Substitutions in a minibinder against a Patulibacter DUF559 domain-containing protein

Target sequence: MHRTASEFERQLLTLVREHGLPLPLVNEIVLGFEVDFLWPDAGLVVEADGERWHAGDDRRRRDRQRDAALVAAGLTVLRIGWHQLTETPLTLVEQLRARLLPSSGLRRA

Starting binder, 77 residues: NPELERRFDPEIISARLGGVARGIPQGETLSRAKAQVQRILAEDGSRLSRRFIRSLNILLRILDHGIRDEAAKAAAQ

This is the structural model for those sequences.
Amino acid sequence: MHRTASEFERQLLTLVREHGLPLPLVNEIVLGFEVDFLWPDAGLVVEADGERWHAGDDRRRRDRQRDAALVAAGLTVLRIGWHQLTETPLTLVEQLRARLLPSSGLRRA
Amino acid sequence: NPELERRFDPEIISARLGGVARGIPQGETLSRAKAQVQRILAEDGSRLSRRFIRSLNILLRILDHGIRDEAAKAAAQ
């Protein structure tokens, strides 16, 4: 199994589809930033969390500035690592469902 | 600059909205940003690409959520 951005995207979309969740927009430009996954009506952004050490402070600062802008616009930013996607996928599904379908009072769990 | 306003680059418009969101209290800022996007669509829509119109409509959906979210937070406290 190759852990690439494209493979993360493919596996997340498969998981979302298999569990009947709304499909996201992928690699969309939002407030001047490219985001990995976007549910605009739910105000949710999902980012694939990097597995590698980042090269420097400039990257971390840009990430913080980006997140602040997205949050200021009312978006929630959720960072998902490979572990969550591959080892605890049902927990991830419930996190997404809670954010994507919060008015579903008929849901058992 | 009036004549050039109709030739907005989608990434420039999105970046301007992002800069505003970063530096200003959200309620009034998001409503003004929404009004600006609506004005661009109404006044310049026939001169915009389908891709740009799609991006602006996505921004409207995001701004609508953000406005509702701010209103809900204000009502809670």

The site on this DUF559 protein spans strand residues Leu25, Glu28, Ile29, Val30, Leu38 and Gly43, helical stretches Pro40 to Ala42 and Val71 to Ala73, and loop residues Leu31, Gly32, Gly74 and Leu75. It is largely nonpolar, with acidic groups at Glu28 and Asp41. All structures and outcomes here are computed, and none has been confirmed by experiment. Each candidate is made from, and compared with, the incumbent, the best design so far.

1. Q26M changes binder loop residue Gln26, which rests on target Ala72 and hydrogen-bonds to its backbone. The candidate ranks about level and is not kept. Met26 only grazes Ala72, suggesting that the hydrogen bond contributes little.

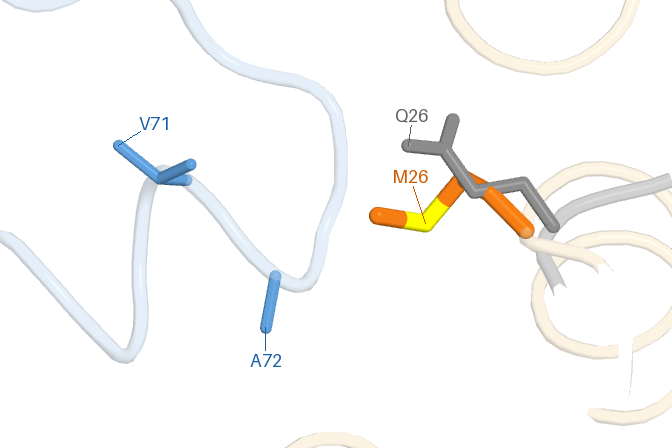
Q26M beside target Val71 and Ala72, with the old side chain gray, the new one orange and target residues blue. Throughout, dashed lines are the polar contacts of just the one model drawn; a bond that most other predictions lack is treated as absent in the text.

2. Q26W replaces the same glutamine at target Ala72 with a large aromatic residue. Predicted affinity falls. Trp26 still lies against Ala72, so the contacts give no clear cause; its rigid bulk may suit this loop poorly.

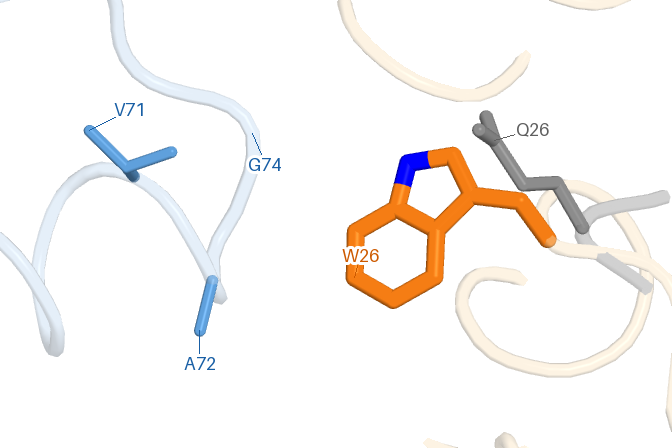
Q26W near target Val71, Ala72 and Gly74.

3. I58H alters Ile58 in binder helix 4, where it meets target Leu25 and Glu28. The candidate ranks far lower. It cannot be placed reliably on the target, possibly because a polar ring is a poor substitute for aliphatic packing against Leu25.

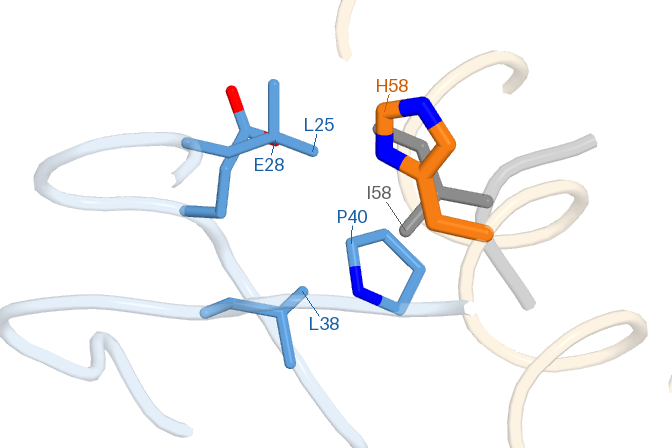
I58H with target Leu25, Glu28, Leu38 and Pro40.

4. I62K acts one helical turn along, where binder Ile62 nestles among target Val30, Leu38, Pro40 and Leu75. This is a much poorer predicted binder. No dependable complex emerges, probably because burying a charge in this hydrophobic patch is costly.

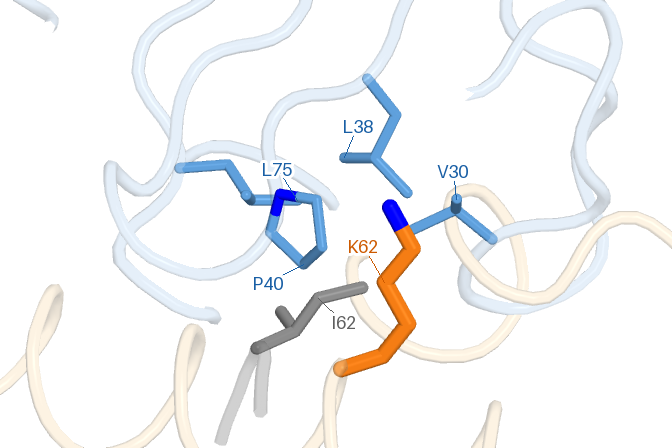
I62K among target Val30, Leu38, Pro40 and Leu75.

5. I58R puts arginine in place of the binder isoleucine touching target Leu25 and Glu28. Predicted affinity falls steeply. The binding mode is uncertain, and any attraction to Glu28 apparently cannot replace the nonpolar fit.

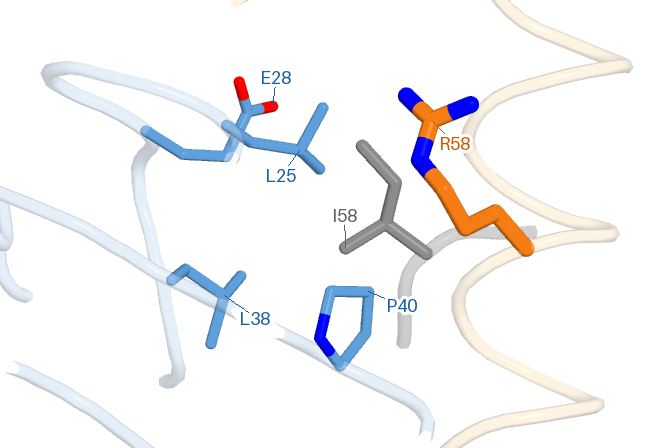
I58R with target Leu25, Glu28, Leu38 and Pro40.

6. R61M replaces Arg61 of binder helix 4, which leans on target Pro40 and forms a salt bridge with Asp41. The candidate is far inferior by the score. Met61 retains the Pro40 contact, pointing to the lost charge pair as the cause.

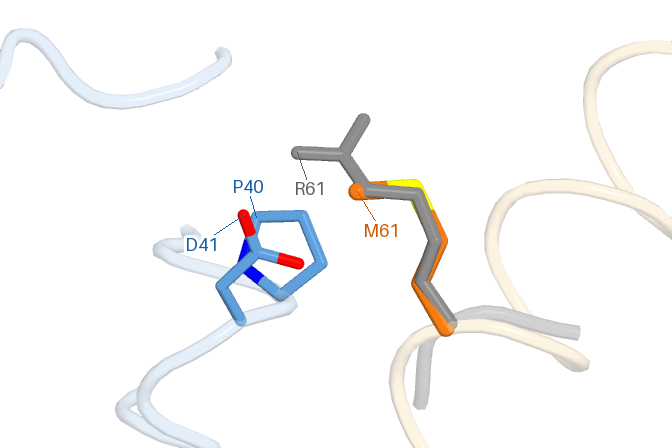
R61M beside target Pro40 and Asp41.

7. R54I+D69L removes two charges from binder helix 4: Arg54 pairs with target Glu28, while Asp69 has no persistent partner on the target. Together they are expected to reduce affinity greatly. The complex is not confidently modelled. Losing the salt bridge is a plausible reason, but neither substitution is tested alone.

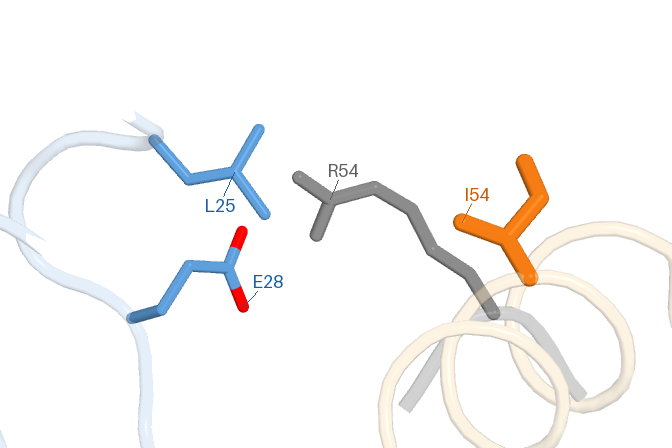
R54I near target Leu25 and Glu28.

8. R61P again replaces the binder arginine that engages target Pro40 and Asp41. It ranks far lower, leaving the starting design as the incumbent. Like methionine, Pro61 touches Pro40 but cannot pair with Asp41, and it may also distort the helix.

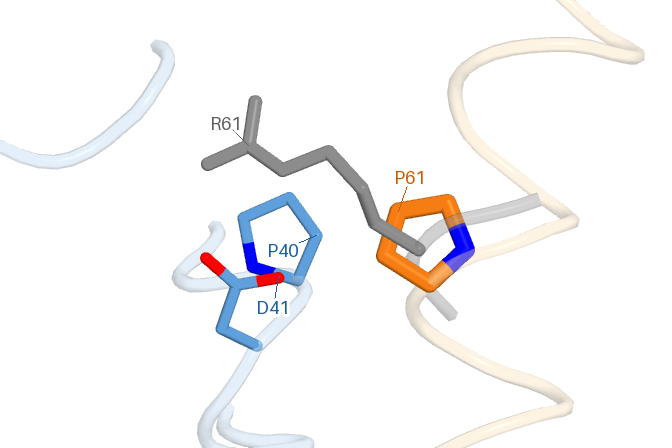
R61P beside target Pro40 and Asp41.

9. S14R lengthens Ser14 of binder helix 2, which contacts target Leu31 and hydrogen-bonds to its backbone. Predicted affinity rises, and the candidate becomes the incumbent. Arg14 keeps those interactions and reaches target Phe33 and Ala69, while binder Ile13 now meets Leu31 and binder Leu17 meets Ala72. The broader footprint probably explains the gain.

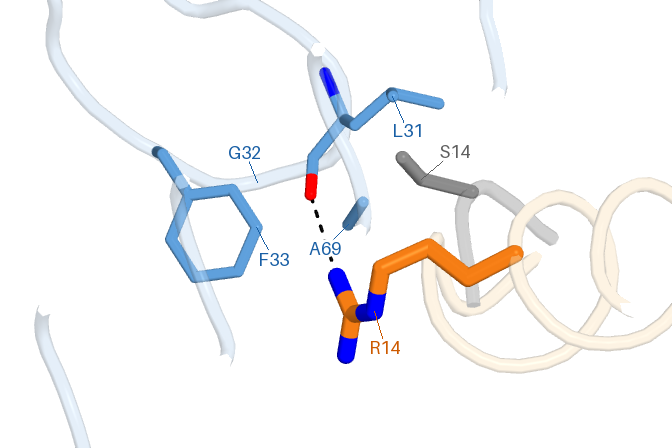
S14R with target Leu31, Gly32, Phe33 and Ala69.

10. Q26L changes binder Gln26, which in this incumbent only brushes target Val71, Ala72 and Gly74. The ranking is essentially unchanged, and glutamine stays. Leu26 settles against Ala72, a contact that seems to be worth little from this position.

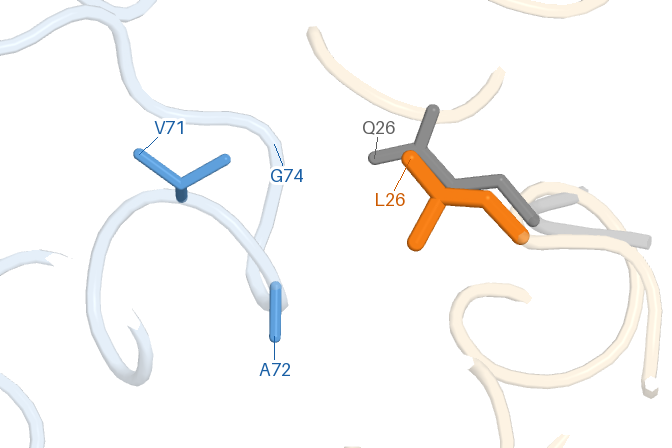
Q26L near target Val71, Ala72 and Gly74.

11. E5D+S55E alters Glu5 in binder helix 1, which has no steady contact with the target, and Ser55 in helix 4, which skims target Glu28 and Ile29. The candidate is superior by the score, and both substitutions are carried forward. Asp5 remains unengaged, whereas Glu55 lies against Ile29. Its longer reach is the likelier source of the gain, though the two effects are not separated.

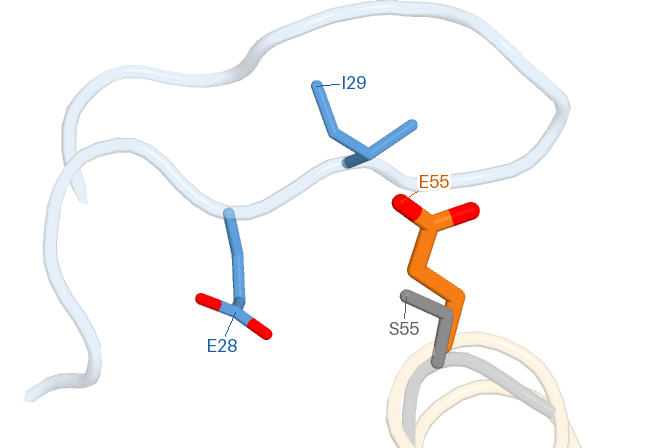
S55E beside target Glu28 and Ile29.

12. R14Y+I58Q replaces binder Arg14, which touches target Leu31 and Phe33 and bonds to the Leu31 backbone, and binder Ile58, which sits on Leu25 and Glu28. Predicted affinity falls sharply, and the pair is dropped. Tyr14 contacts Leu31 and Gly32 without the hydrogen bond, Gln58 retains only Leu25, and binder Gln26 regains Ala72. Either substitution could be responsible, although the loss fits the earlier results for polar residues at 58.

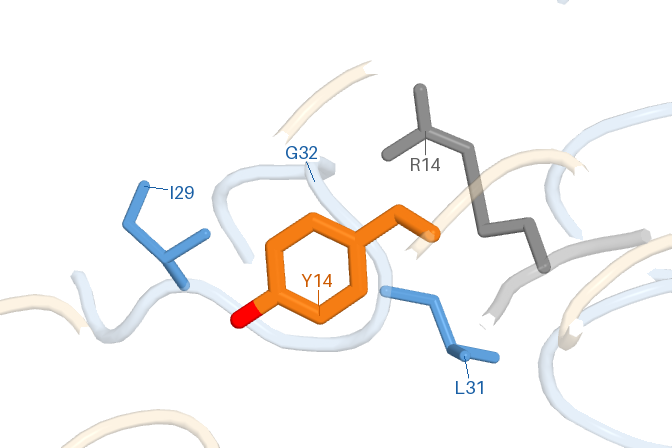
R14Y with target Ile29, Leu31 and Gly32.

13. I53V trims Ile53, a binder helix 4 residue with no lasting target contact. Predicted affinity holds about steady, and the incumbent stands. Val53 is likewise unengaged, so the missing methyl group appears unimportant.

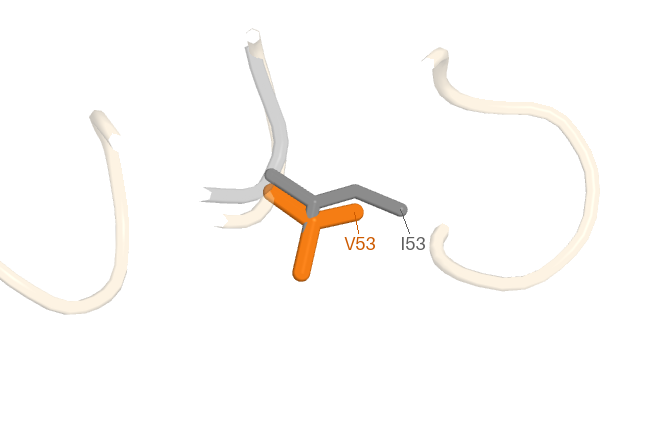
I53V, with no target residue close enough to be drawn.

14. I58P puts proline where binder Ile58 meets target Leu25 and Glu28. The result is a far poorer predicted binder. No reliable placement is found; proline offers less packing surface and lacks the amide hydrogen used in helical bonding, and either could matter.

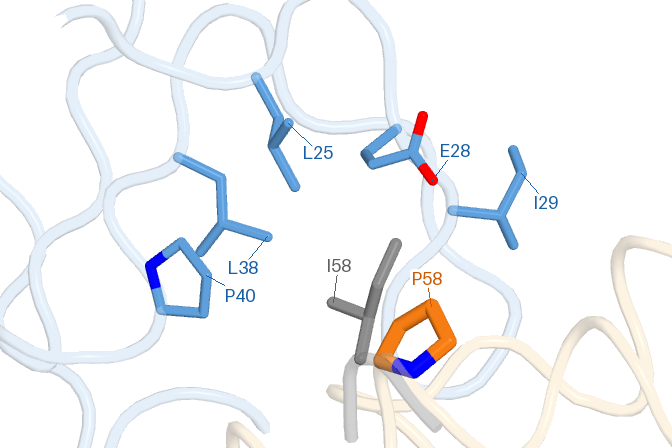
I58P with target Leu25, Glu28, Ile29, Leu38 and Pro40.

15. L63I swaps Leu63 of binder helix 4, which touches target Ala73, for its isomer. The candidate ranks lower and is set aside. Both Ile63 and Leu30 of binder helix 3 lose contact with Ala73, suggesting that branching nearer the backbone upsets their shared packing.

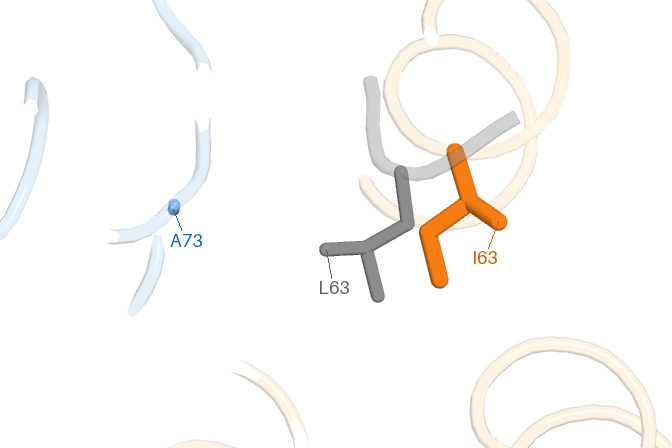
L63I near target Ala73.

16. H65W enlarges His65 of binder helix 4, which lies along target Asp41, Ala42 and Gly43 and hydrogen-bonds to the Ala42 backbone. The substitution is expected to reduce affinity and is not kept. Trp65 covers the same residues without that bond. This loss, or the added bulk, seems to outweigh a new hydrogen bond from binder Glu55 to the backbone of target Leu31.

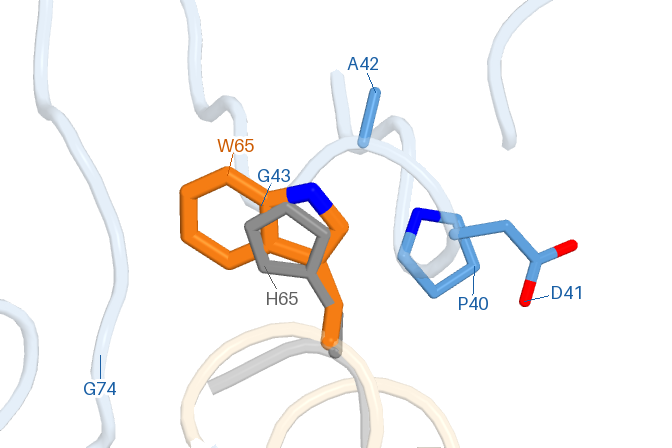
H65W with target Pro40, Asp41, Ala42, Gly43 and Gly74.

17. Q26T shortens binder Gln26, now modelled with hydrogen bonds to the backbone of target Val71 and Ala72. The candidate ranks higher and becomes the incumbent. Thr26 has no stable target contact, but neighbouring Pro25 comes to rest on Val71 and Ala72, and binder Glu55 bonds to the backbone of target Leu31. A short, beta-branched residue may let the loop settle in a way that methionine, leucine and tryptophan do not.

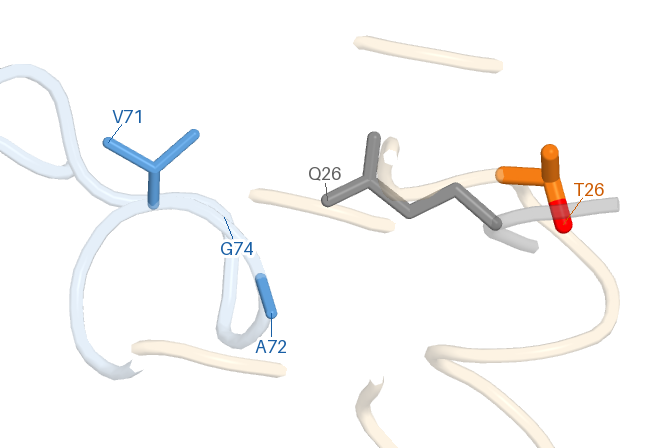
Q26T near target Val71, Ala72 and Gly74.

The best design overall carries E5D+S14R+Q26T+S55E. It ranks far higher than the start, and its interface is predicted with confidence.

Final sequence: NPELDRRFDPEIIRARLGGVARGIPTGETLSRAKAQVQRILAEDGSRLSRRFIRELNILLRILDHGIRDEAAKAAAQ

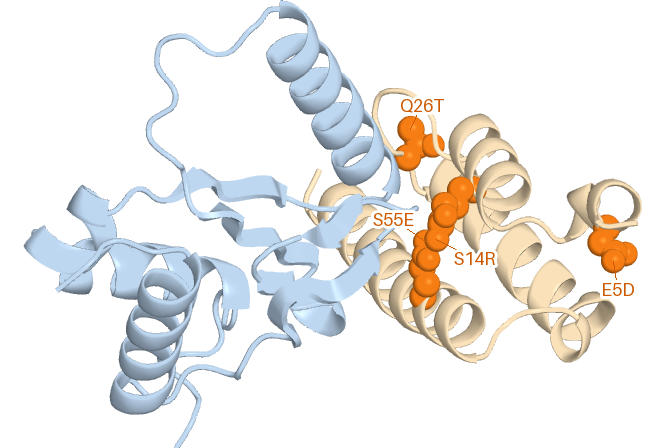
The final complex, with the target pale blue, the binder pale orange and side chains that differ from the start as orange spheres.

Against this target, the predictions favor a binder helix with an aliphatic centre and polar flanks. Binder Ile58 covers target Leu25, Ile62 fills the patch formed by Val30, Leu38, Pro40 and Leu75, and binder Leu63 and Leu30 meet Ala73. Around that centre, they favor Arg61 paired with target Asp41, His65 bonded to the Ala42 backbone, and probably Arg54 paired with Glu28.

At the target's Leu31 loop, longer polar side chains are preferred over serine: arginine at binder position 14 and, on the evidence of a paired substitution, glutamate at 55. In the final model Arg14 lies against Leu31 and Gly32, while Glu55 supplies the hydrogen bonds to their backbone. Threonine is favored at binder position 26, apparently for letting Pro25 reach the target, and larger nonpolar residues there bring no gain. The predictions disfavor polar or charged residues at 58, lysine at 62, proline within helix 4, loss of the Arg61 salt bridge, isoleucine at 63, and tryptophan at 26 or 65.